The starting design is an 87-residue minibinder set against a largely hydrophobic, helical patch of a phospholipid/glycerol acyltransferase domain-containing protein from Motiliproteus. Every structure and binding verdict here is a computed prediction, not a measurement.

Target: MARITCRLLLKLFGWQVDKQVPAAPKYILIGYPHTSNWDFILAMLAKGALNLRFHWVAKDSLFWWPLGPLMRAMGGIPVNRRISTGFIDQLALRYQQQDQLAIVITPEGTRSYRDYWKSGFYHLALAAKVPVALGYIDFPTKRLGIGPLIELSGDLDRDLTTIREFYADKVGLNPKDAGAIQFRKKRNAG

Starting design: KKLKEIIEELKGLSPKEFEKFIKILMKIVEELDLDPEVRFLLMMIIYMMAYENSEENKNGKNNKDFEEKLEELKEILIALVEEKEKQ

The binder's third helix makes most of the contacts. Its Phe40, Leu41, Met44 and Ile45 cover a greasy surface that includes the target's Phe13, Ile41 and Met74, while its Glu52 hydrogen-bonds to the target's Trp38. From the fourth helix, Ile76 reaches the target's Leu12. Each variant is compared with the incumbent, the best design so far.

## Variant 1: M49L/K69W

The binder's Met49 rests on the target's Trp38, while Lys69 has no steady partner. M49L/K69W is expected to lower affinity. The variant cannot be placed reliably on the target, so either substitution could be responsible.

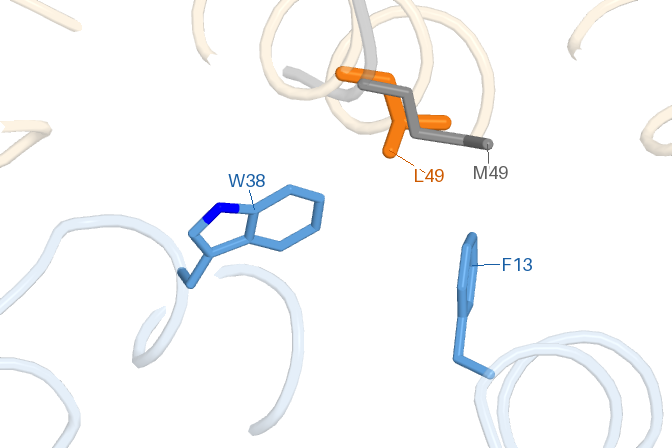
M49L beside the target's Phe13 and Trp38, with the old side chain gray, the new one orange and target residues blue. Each close-up shows one of several predicted models, with close polar atoms joined by dashes; some don't hold up in repeat predictions, and the text doesn't count them.

## Variant 2: E52L/L80P

Glu52 packs against and hydrogen-bonds to the target's Trp38, and Leu80 grazes the target's Thr5. The E52L/L80P variant is predicted to bind far less avidly than the incumbent. No dependable pose emerges. Leucine's side chain cannot hydrogen-bond, and proline may disrupt the fourth helix.

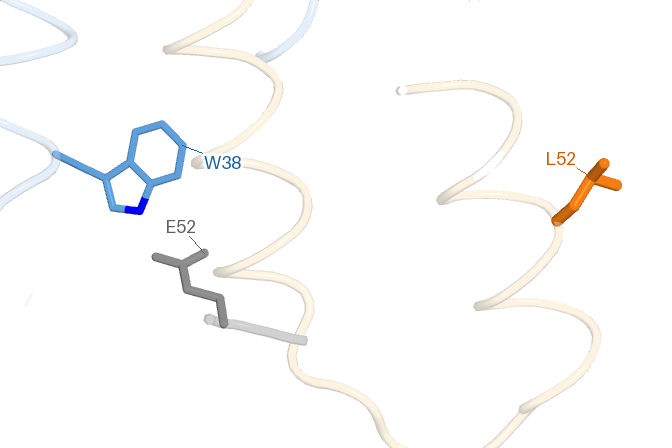
E52L overlaid on the incumbent's pose, near the target's Trp38.

## Variant 3: K69Y/L73R

Neither Lys69 nor Leu73 touches the target consistently. Modeling K69Y/L73R suggests poorer binding. The placement is uncertain, and no lost contact explains the result.

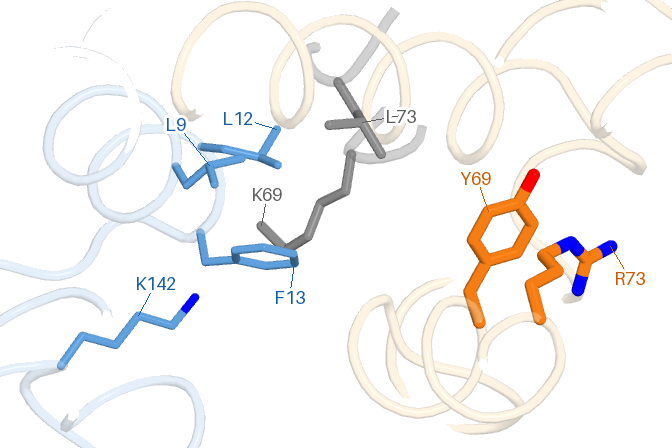
K69Y/L73R overlaid on the incumbent's pose, with the target's Leu9, Leu12, Phe13 and Lys142.

## Variant 4: E37V/V38Y

Glu37 lies against the target's Ala73 and Met74, and Val38 against its Ala2 and Thr5. E37V/V38Y renders the binder much less potent in the prediction. Its position is unresolved, but tyrosine may be too bulky for valine's spot.

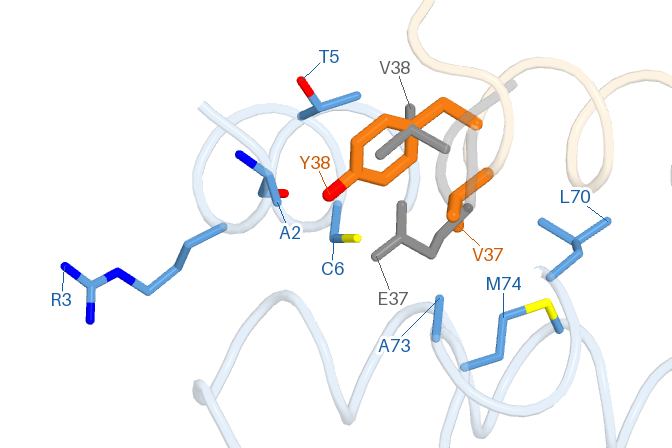
E37V/V38Y with the target's Ala2, Thr5, Ala73 and Met74.

## Variant 5: E37R/E52N

This pair replaces the glutamates that meet the target's Ala73 and Met74 at one end of the third helix and its Trp38 at the other. E37R/E52N is expected to lower affinity sharply. No convincing complex forms in the model, and losing either negative charge could be the cause.

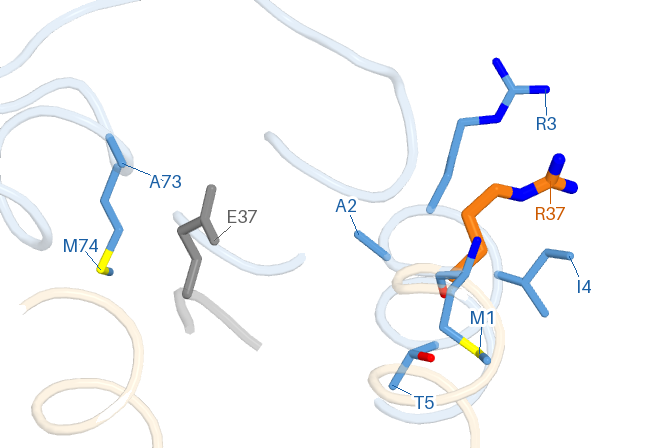
E37R overlaid on the incumbent's pose, near the target's Ala2, Ala73 and Met74.

## Variant 6: D35E/L42I

Asp35, in a binder loop, touches the target's Ala2, and Leu42 sits on the target's Leu9. The D35E/L42I variant is predicted to bind about as well as the incumbent. Ile42 keeps the Leu9 contact, while the longer Glu35 also reaches the target's Met1 and hydrogen-bonds to the backbone of Ala2. These additions bring no clear net gain, so the starting design stays.

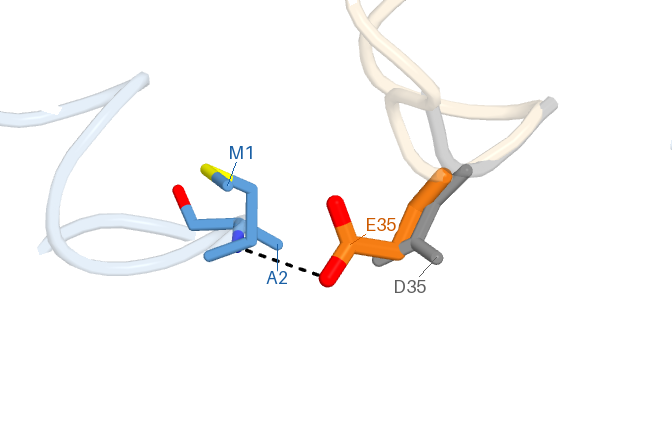
D35E beside the target's Met1 and Ala2.

## Variant 7: M49S/K69H

Met49, which leans on the target's Trp38, changes again with Lys69, which lacks a regular contact. Modeling M49S/K69H suggests much poorer binding. The pose is unreliable. Serine gives up hydrophobic surface, though every ring tried at 69 has also accompanied a predicted loss.

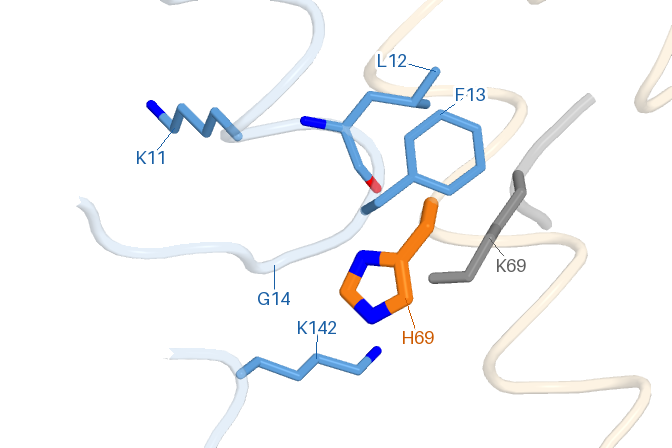
K69H overlaid on the incumbent's pose, near the target's Leu12, Phe13 and Lys142.

## Variant 8: F40W/M48I

The binder's Phe40 nestles among the target's Leu70, Met71 and Met74, and Met48 meets the target's Asn37, Trp38 and Ile41. F40W/M48I is predicted to render the binder less potent. With no trustworthy pose, possible reasons include crowding by tryptophan and isoleucine's shorter reach.

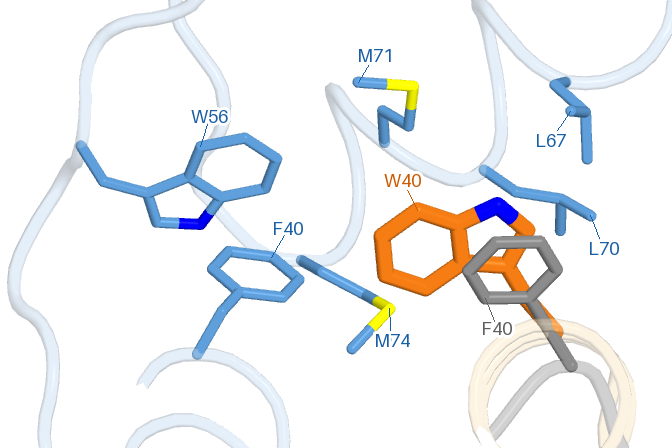
F40W among the target's Leu67, Leu70, Met71 and Met74.

## Variant 9: L80T

Leu80 only brushes the target's Thr5. L80T is expected to lower affinity. The binder no longer settles into a clear position, which so faint a contact hardly explains. Threonine is less hydrophobic and less suited to helices, so it may weaken the binder's own fold.

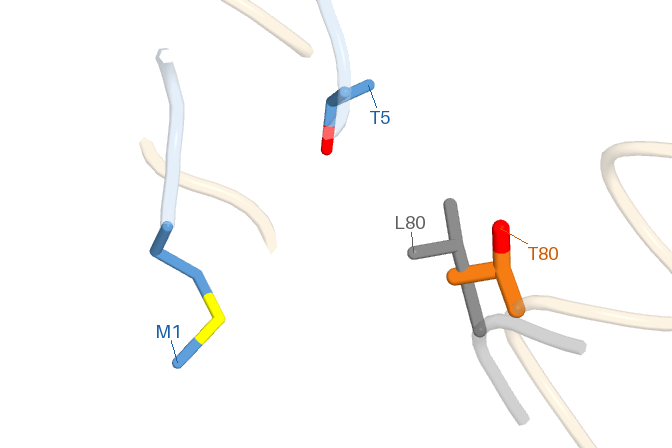
L80T near the target's Met1 and Thr5.

## Variant 10: V38L/L42V

Val38 contacts the target's Ala2 and Thr5, and Leu42 its Leu9. The V38L/L42V variant is predicted to bind less avidly than the incumbent. Its docking is uncertain. Size may matter at both sites, since leucine adds bulk at 38 and valine is smaller than either residue accepted at 42.

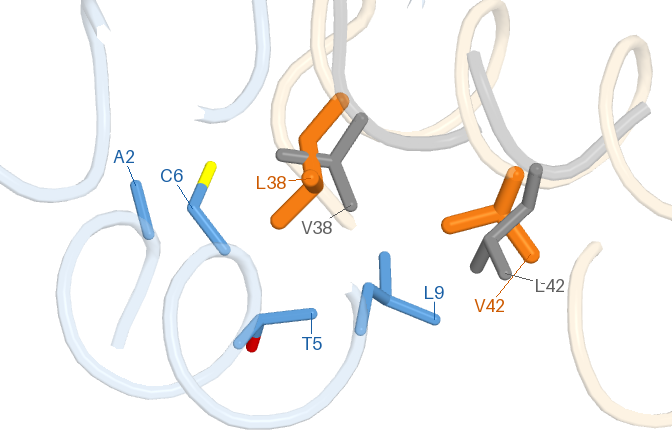
V38L/L42V with the target's Ala2, Thr5, Cys6 and Leu9.

## Variant 11: R39K/M48E

Arg39 has no lasting target contact, while Met48 packs against the target's Asn37, Trp38 and Ile41. Modeling R39K/M48E suggests better binding, and it becomes the incumbent. Glu48 keeps those neighbors and adds a hydrogen bond to Asn37, whereas Lys39 stays unengaged. Glutamate plausibly suits this spot by offering both carbons for packing and a polar tip, though its effect is not isolated.

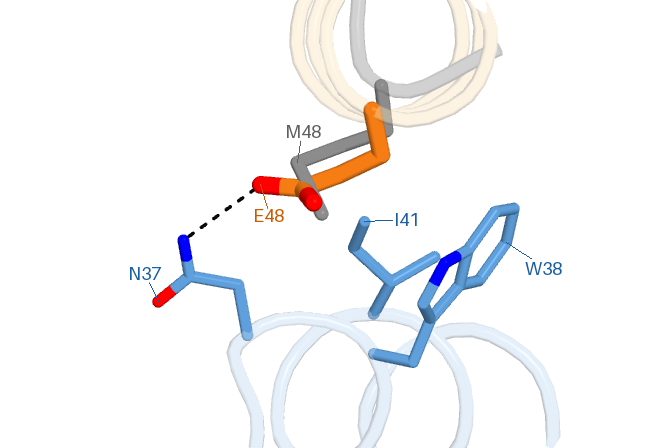
M48E with the target's Asn37, Trp38 and Ile41.

## Variant 12: E72G

In the new incumbent, Glu72 presses on the target's Leu12. E72G renders the binder far more potent in the prediction and is carried forward. Gly72 scarcely touches Leu12, but the binder's Lys69 now packs there, and its Ile45 and Ile76 both gain the target's Leu9. Met49 loses its contact with the target's Trp38. Removing a charged side chain probably lets the fourth helix settle closer to this hydrophobic surface.

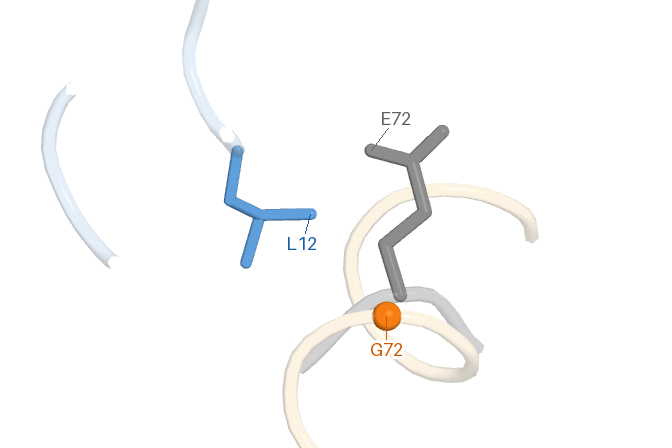
E72G beside the target's Leu12.

## Variant 13: L34I/N62D

Leu34 and Asn62 sit in binder loops, neither in steady contact with the target. L34I/N62D is expected to raise affinity, and it takes over as the incumbent. The new residues make no steady contacts either, so the interface offers no direct explanation.

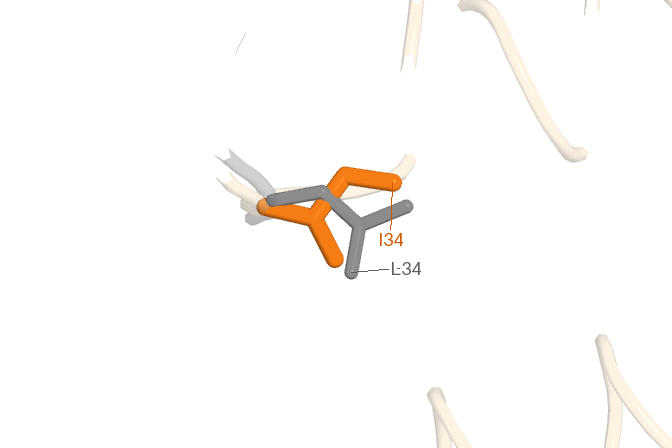
L34I, with no target residue close enough to draw.

## Variant 14: I45V/L80A

The binder's Ile45 now spans the target's Leu9, Phe13, Trp38 and Ile41, and Leu80 touches the target's Met1. The I45V/L80A variant is predicted to bind far less avidly than the incumbent. Val45 retains only Phe13, and Ala80 has no stable partner. The binder's Phe40 and Ile76 lose the target's Met71 and Leu9 respectively, although Met49 regains Trp38. Trimming both side chains probably loosens the hydrophobic packing.

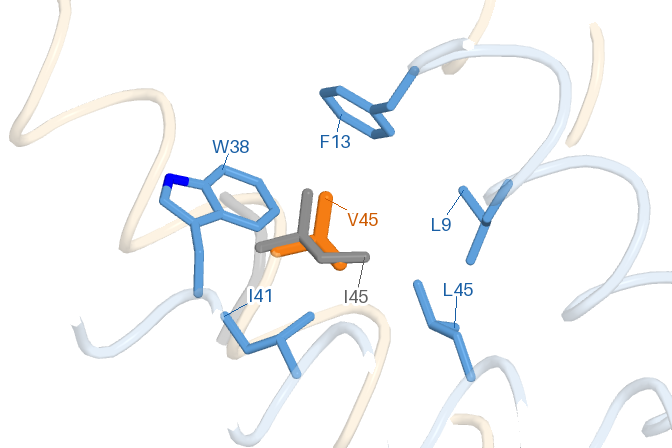
I45V with the target's Leu9, Phe13, Trp38 and Ile41.

## Variant 15: E52D

Glu52 still packs on and hydrogen-bonds to the target's Trp38. Modeling E52D suggests essentially unchanged binding, so the incumbent stays. Asp52 keeps the hydrogen bond but loses the packing, while the binder's Met49 returns to Trp38. Given the predicted losses in the variants carrying leucine or asparagine here, the carboxylate may matter more than side-chain length.

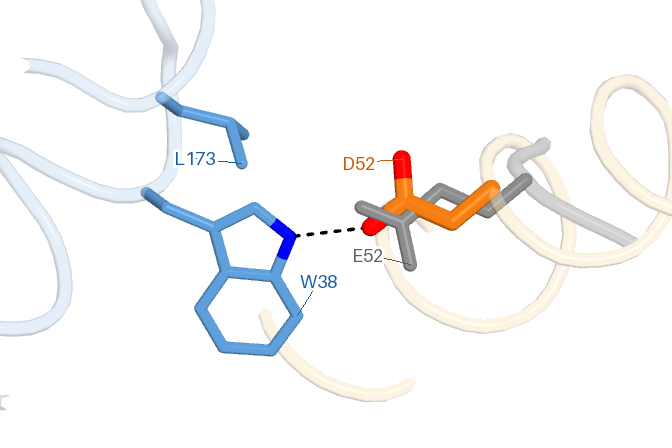
E52D with the target's Trp38 and Leu173.

## What this target wants

The best design is variant 13, which carries L34I/R39K/M48E/N62D/E72G. Its modeled interface is confident, and it is predicted to bind far better than the start.

Final design: KKLKEIIEELKGLSPKEFEKFIKILMKIVEELDIDPEVKFLLMMIIYEMAYENSEENKNGKDNKDFEEKLEGLKEILIALVEEKEKQ

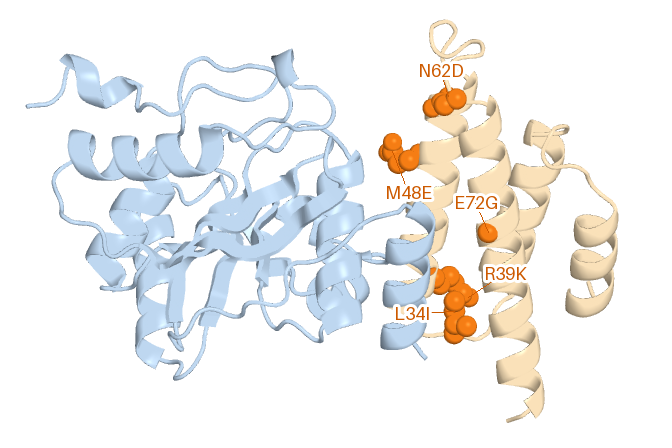
The final complex, with the target pale blue, the binder pale orange and side chains that differ from the start as orange spheres.

The predictions favor a hydrophobic face on the binder's third helix: Phe40, Leu41 and Met44, a compact Val38, leucine or isoleucine at 42, and Ile45 bridging the target's Leu9, Phe13, Trp38 and Ile41. At the polar edge, they favor carboxylates, with Glu48 bonding to the target's Asn37 and glutamate or aspartate at 52 bonding to its Trp38.

On the fourth helix, they favor glycine over glutamate at 72, with Lys69, Leu73 and Ile76 gathered around the target's Leu12, and Leu80 retained near its Met1.

They argue against proline or smaller residues at 80, extra bulk at 38 or 40, rings at 69, valine at 42 or 45, and replacing Glu37 or Met49. Apart from L80T, these warnings all come from paired substitutions, so individual blame remains uncertain.